# Editing a minibinder against NADH:ubiquinone oxidoreductase subunit C

The target is NADH:ubiquinone oxidoreductase subunit C from Bacillota, possibly a single domain of it.

Target sequence: MNSTDLTEFLAQHFSEAVTDVSAPRERRVFGTVTAEKLVDVVAALREWGMAEIGTITGLDSGSHFELIYHMYNNEGLLLNLKVFIPREEPRIPTVSHIYPGVFLYERELMDMFGIVVDGTPPGRRYPLPDDWPEGNYPLRKDWKGFPEEGVKQDG

Starting binder: MISYEDIKELVHKLLEKYSIEELHDIVDELIDKIIKGDPKYQDDEFRKQIFNMGDYLDSLEEQ

All structures and binding effects here are model predictions, and experiments might show something different.

## Helix 3 and the loop before it

Trial 1. How does R47A, in the binder's helix 3, compare with the reference, the best design so far?

Result: Predicted affinity is essentially unchanged. Arg47 hydrogen-bonds to the target's Tyr105 and Gly54 backbone, while alanine makes no lasting contact. The binder's Asp44 picks up a hydrogen bond to Tyr105, which may compensate. The starting design remains the reference.

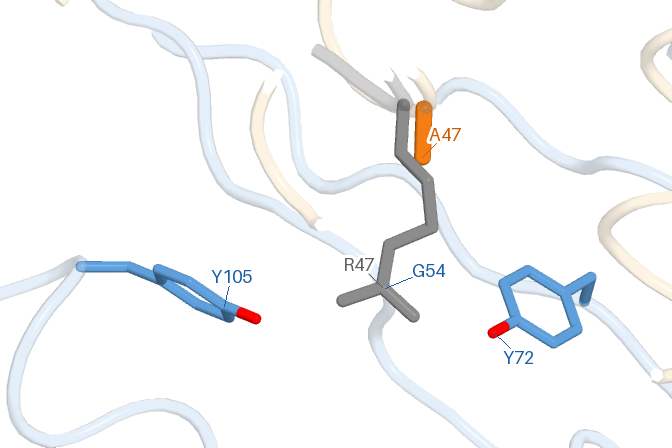
R47A near the target's Gly54, Tyr72 and Tyr105, with the old side chain in gray, the new one in orange and target residues in blue. The close-ups each come from a single predicted structure, whose polar contacts are dashed; a bond that most other predictions lack is treated as absent in the text.

Trial 2. What happens when G37N, in a binder loop, is paired with D55S in helix 3?

Result: Computed binding goes down sharply, and the binder cannot be placed reliably. Gly37 has no stable target contact, whereas Asp55 lies against the target's Ile68 and forms a salt bridge with Lys82. Serine cannot supply that charge, but replacing a flexible glycine could also disturb the loop. Neither edit is kept.

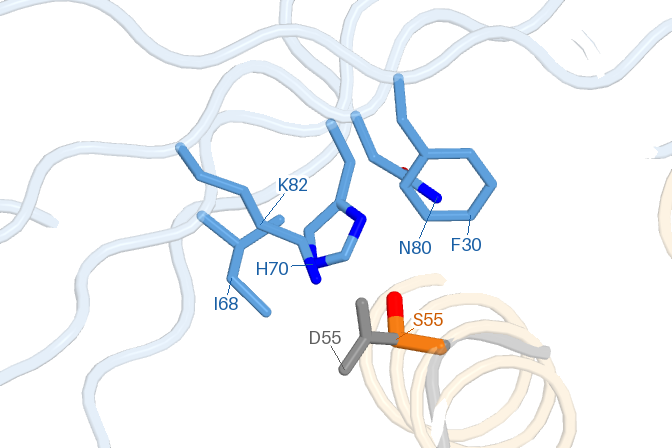
D55S, with the variant laid onto the earlier design's pose, near the target's Ile68, Asn80 and Lys82.

## The patch around the target's Tyr72

Trial 3. What does I31F do in the binder's helix 2?

Result: It is predicted to strengthen binding greatly. Ile31 touches only the target's Leu78, but phenylalanine reaches Tyr72 and Gly76 as well, probably covering this nonpolar patch more fully. Elsewhere, the binder's Asp55 gains a hydrogen bond to the target's Asn80, while its Asp25 and Asp28 lose their salt bridges to Arg25. This design becomes the reference.

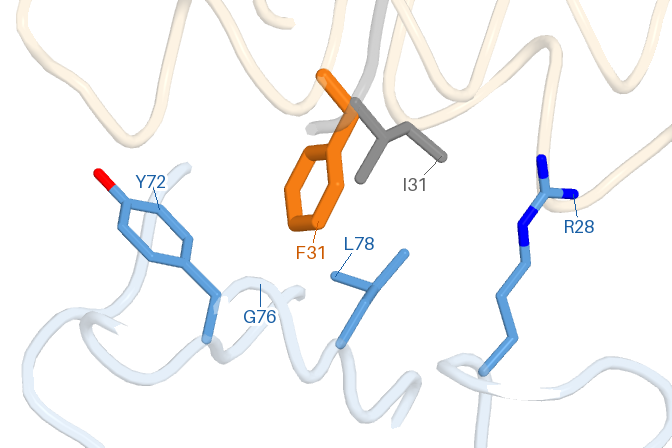
I31F beside the target's Tyr72, Gly76 and Leu78.

Trial 4. How does the binder fare with Y4I in helix 1 and F51W in helix 3?

Result: Predicted affinity decreases steeply, with no dependable binding pose. In the reference, Tyr4 rests on the target's Leu59, and Phe51 nestles among Gly54, Thr55, His70, Tyr72 and Leu78. Tryptophan may be too bulky there, or isoleucine too short to replace Tyr4; the pair cannot separate these possibilities. Both edits are dropped.

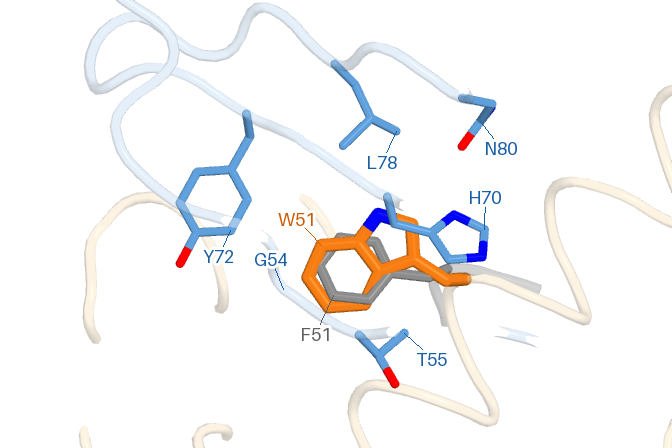
F51W among the target's Gly54, Thr55, His70, Tyr72 and Leu78.

Trial 5. What comes of D28E and I35F, both in helix 2?

Result: The pair is computed to be strongly unfavorable. Glu28 keeps the salt bridge to the target's Arg28 and adds one to Arg27. Phe35 retains the target's Tyr72 and Gly76 but trades Asn74 for Leu78, and the binder's Asp55 loses its hydrogen bond to Asn80. These contacts do not readily explain so large a drop. The reference stands.

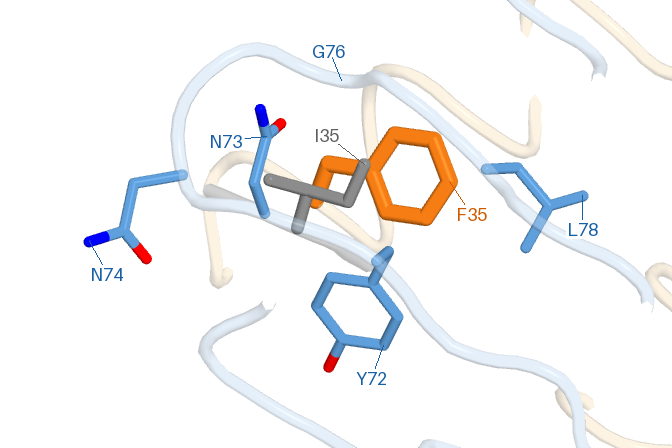
I35F near the target's Tyr72, Asn74, Gly76 and Leu78.

## The binder's aspartates

Trial 6. What is the effect of D28F, at the same helix 2 position?

Result: Computed binding goes up. Asp28 forms a salt bridge with the target's Arg28; phenylalanine instead lies against Arg25, Arg27 and Leu78. Arginine offers a flat charged group and a hydrocarbon stem, both plausible partners for an aromatic ring. The binder's Asp58 also gains a salt bridge to Arg25, although His24 and Arg47 lose hydrogen bonds to the target's Arg28 and Tyr105, respectively. D28F joins I31F in the reference.

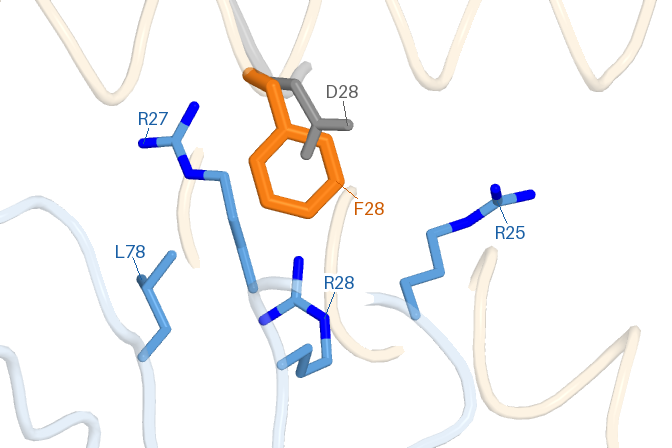
D28F beside the target's Arg25, Arg27, Arg28 and Leu78.

Trial 7. How does the same substitution play out in helix 3, as D55F?

Result: It is predicted to impair binding. Asp55 hydrogen-bonds to the target's Asn80 and pairs with Lys82. Phenylalanine contacts the target's Phe30, Ile68, His70 and Asn80, but can make neither polar link. The added packing apparently does not repay their loss, and Asp55 stays.

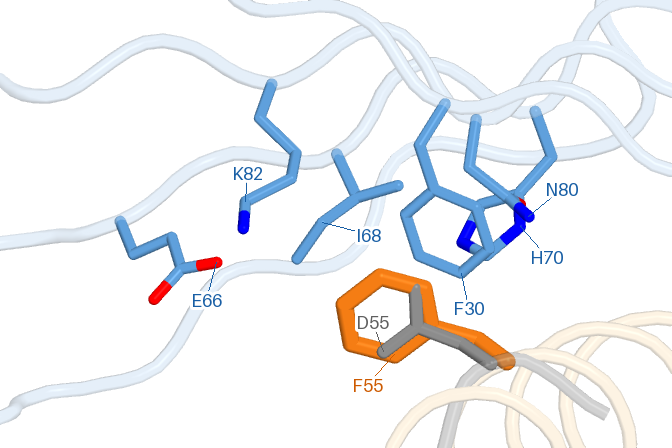
D55F among the target's Phe30, Ile68, His70, Asn80 and Lys82.

## The binder's N-terminus and the target's arginine cluster

Trial 8. What does S3T change, near the start of the binder chain?

Result: Predicted affinity stays about level. Ser3 only grazes the target's Leu139, and threonine, with its extra methyl group, settles against it. This small contact seems to matter little, and the edit is not adopted.

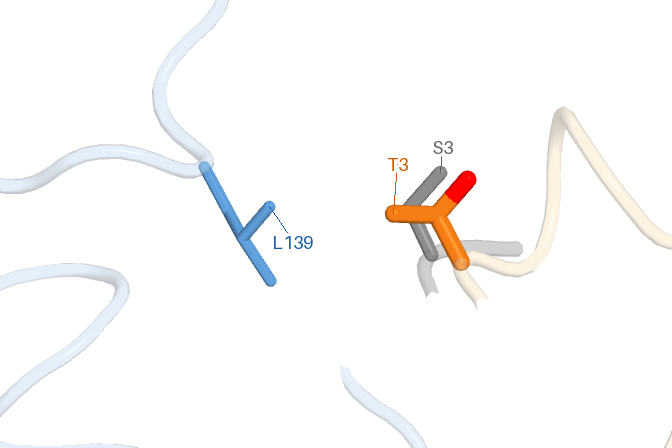
S3T next to the target's Leu139.

Trial 9. What follows from H24Q in helix 2 together with Y41F in a binder loop?

Result: Predicted affinity increases. Gln24 still leans on the target's Arg25 but lacks the hydrogen bond that His24 makes to it. Position 41 has no persistent target contact with either side chain. The binder's Phe28 now also touches the target's Arg28, which may help, though neither edit can be credited separately. Both enter the reference.

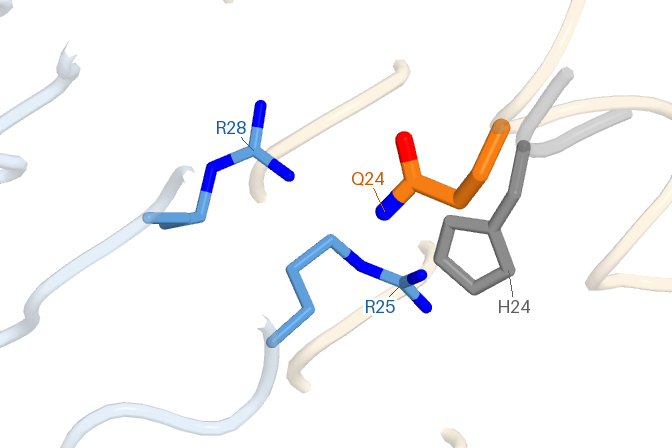
H24Q near the target's Arg25 and Arg28.

Trial 10. With these edits in place, what does the reversion F28D do?

Result: It is predicted to weaken binding. Phe28 lies against the target's Arg25, Arg27 and Arg28, while aspartate forms salt bridges with Arg25 and Arg28. The binder's Phe31 also slips off the target's Tyr72 and Gly76. As in trial 6, the ring seems to suit this cluster better than a complementary charge does. Phe28 is retained.

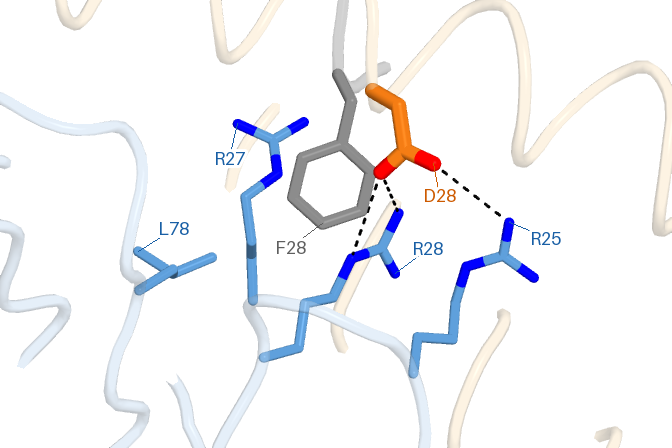
F28D beside the target's Arg25, Arg27 and Arg28.

## The binder across the target's strands

Trial 11. How does D55F behave in the current reference?

Result: Computed binding falls a long way. The ring contacts the target's Phe30, Ile68, Asn80 and Lys82, again without aspartate's hydrogen bond and salt bridge. Nearby, hydrogen bonds disappear between the binder's Asn52 and the target's His70, and between the binder's Gly54 backbone and the target's Arg28. A bulky residue here may unsettle neighboring polar contacts too. The edit is discarded.

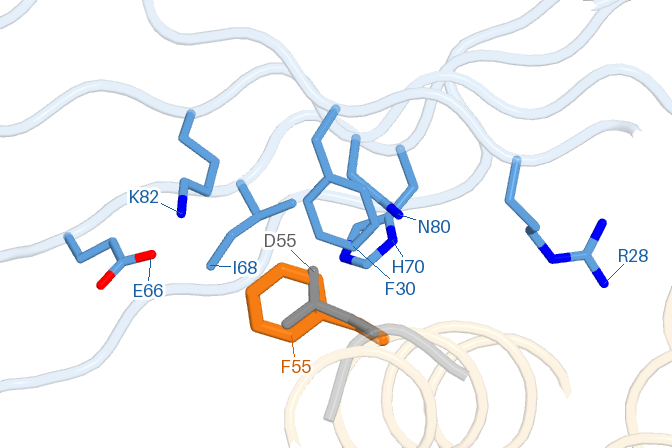
D55F near the target's Phe30, Ile68, Asn80 and Lys82.

Trial 12. What happens when Y4I is combined with N52I in helix 3?

Result: The combination is predicted to impair binding severely, and no trustworthy pose emerges. In the reference, Tyr4 covers the target's Thr57 and Leu59, while Asn52 hydrogen-bonds to Thr57 and His70. An isoleucine side chain cannot make those bonds. Y4I also appears in trial 4, but is never tested alone, so its share is unknown. Neither edit carries forward.

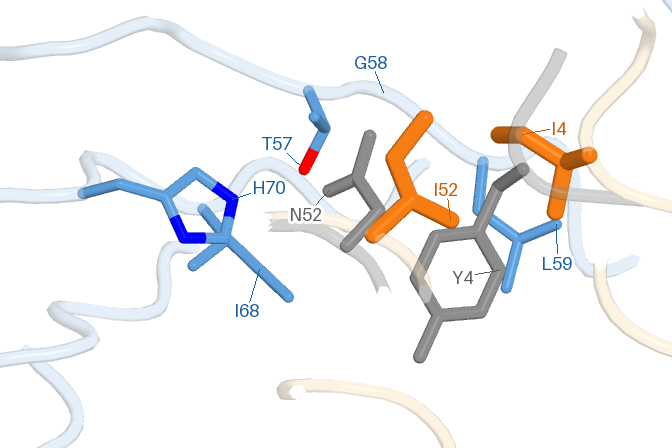
Y4I and N52I near the target's Thr57, Leu59 and His70.

Trial 13. What does F51I do by itself?

Result: Predicted affinity decreases dramatically, leaving the binder's placement uncertain. Isoleucine is hydrophobic too, but shorter and branched, and probably cannot fill the space Phe51 occupies among the target's Gly54, Thr55, His70, Tyr72 and Leu78. This suggests that shape matters here, which would also fit the tryptophan variant of trial 4. The reference keeps Phe51.

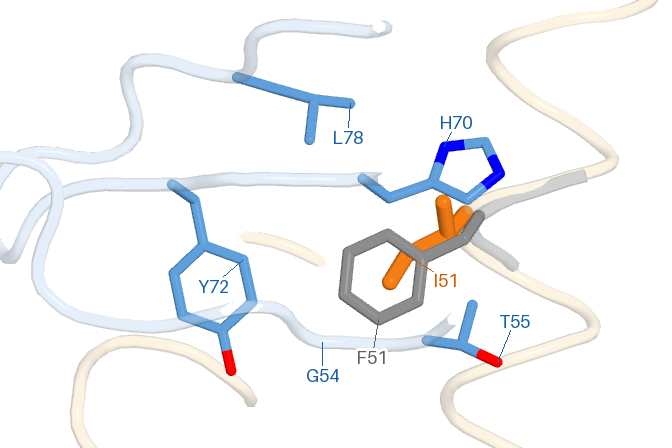
F51I among the target's Gly54, Thr55, His70, Tyr72 and Leu78.

Trial 14. What if F28D and D55F are made together, exchanging an aspartate and a ring between helices 2 and 3?

Result: The exchange is computed to be highly unfavorable. Asp28 forms salt bridges with the target's Arg25 and Arg28. Phe55 contacts the target's Phe30, Ile68, His70 and Asn80 without the polar links of Asp55, and the binder's Asn52 again loses its hydrogen bond to His70. Each edit alone also lowers computed binding, so these residues appear better suited to their existing places, where they remain.

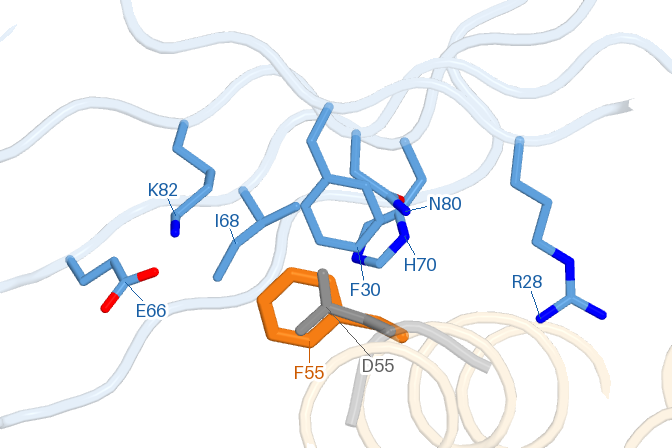
D55F near the target's Phe30, Ile68, His70, Asn80 and Lys82.

## Helix 2 and the margins of the interface

Trial 15. How does F28D fare alongside E62Q, at the end of helix 3?

Result: Computed binding goes down. Asp28 again replaces ring packing with salt bridges to the target's Arg25 and Arg28, and the binder's Asp58 loses its hold on Arg25. Gln62 preserves the hydrogen bond to the target's Ser22 but shifts from Phe30 to Pro24. The outcome resembles that of F28D alone, so E62Q shows no clear effect. Both are set aside.

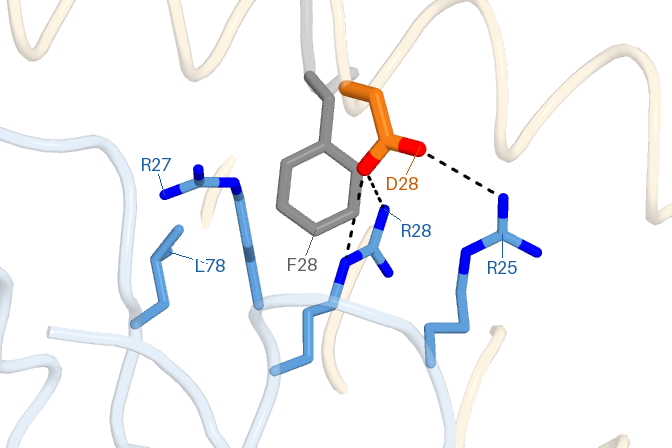
F28D near the target's Arg25, Arg27 and Arg28.

Trial 16. What does D32E, which lengthens an acidic side chain in helix 2, bring about?

Result: It is predicted to weaken binding substantially. Both acids form a salt bridge with the target's Arg27. With glutamate, however, the binder's Phe28 no longer lies against the target's Arg25 and Arg28, and its Asp58 stops packing against Arg25. The extra methylene may alter how the arginine cluster meets the binder. Asp32 stays.

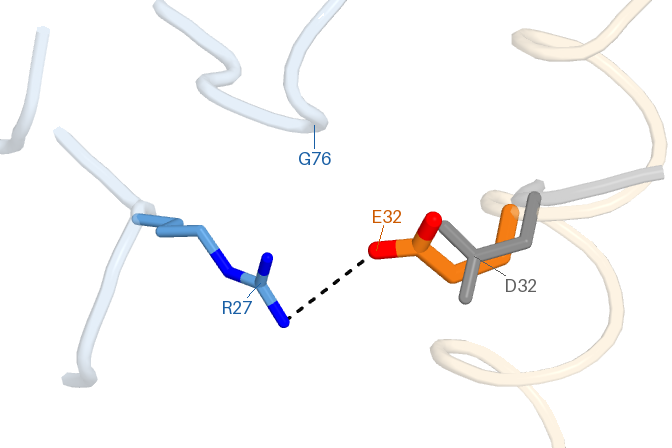
D32E beside the target's Arg27 and Gly76.

Trial 17. What is the effect of I35V, further along helix 2?

Result: Predicted affinity decreases. Ile35 rests on the target's Tyr72, and valine keeps that contact while also touching Asn74. Elsewhere, the binder's Glu62 loses contact with the target's Phe30. The contacts give no clear reason for the decline, though the smaller side chain may cover Tyr72 less well. Ile35 is kept.

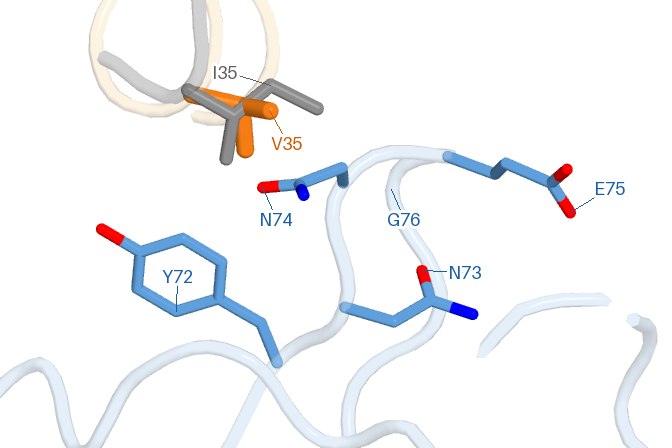
I35V near the target's Tyr72 and Asn74.

Trial 18. What does L10V do in the binder's helix 1?

Result: Computed binding hardly moves. Neither leucine nor valine makes sustained contact with the target, so the smaller side chain seems to be tolerated without adding anything. The reference is unchanged.

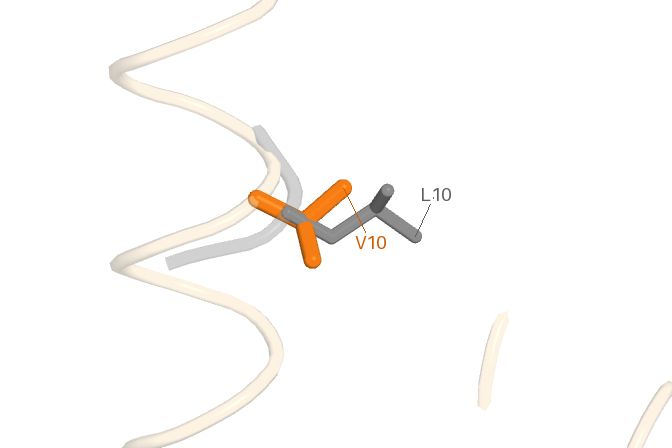
L10V, with no target residue close enough to be drawn.

## What the target wants from a binder

The best design is the one from trial 9, carrying H24Q, D28F, I31F and Y41F. Its predicted binding is far stronger than that of the start, and its interface is modelled with confidence.

Final binder: MISYEDIKELVHKLLEKYSIEELQDIVFELFDKIIKGDPKFQDDEFRKQIFNMGDYLDSLEEQ

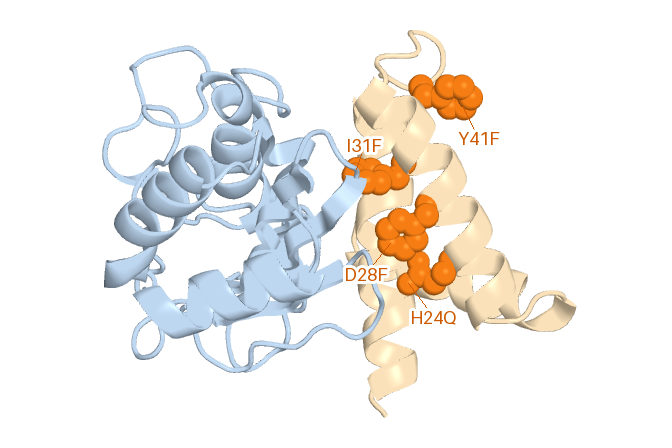
The whole final complex, with the target in pale blue, the binder in pale orange and side chains that differ from the start as orange spheres.

The predictions favor phenylalanine at three binder positions. Phe51 sits among the target's Gly54, Thr55, His70, Tyr72 and Leu78. Phe31 covers Tyr72, Gly76 and Leu78, with the binder's Ile35 alongside. Phe28 lies against the target's Arg25, Arg27 and Arg28, where it is computed to outperform aspartate.

They also favor short acidic side chains at binder positions 55, facing the target's Asn80 and Lys82, and 32, facing Arg27. The binder's Tyr4 and Asn52, both near the target's Thr57, are prudent to keep, although they are changed only in pairs of edits. Gln24 and Phe41 are likewise supported only together. Binder positions 3, 10 and 47 tolerate the substitutions tried.

The predictions argue against isoleucine at binder position 51, phenylalanine at 55, glutamate at 32 and valine at 35. Even conservative edits can lower computed binding to this target, and an added salt bridge or wider packing does not guarantee a gain.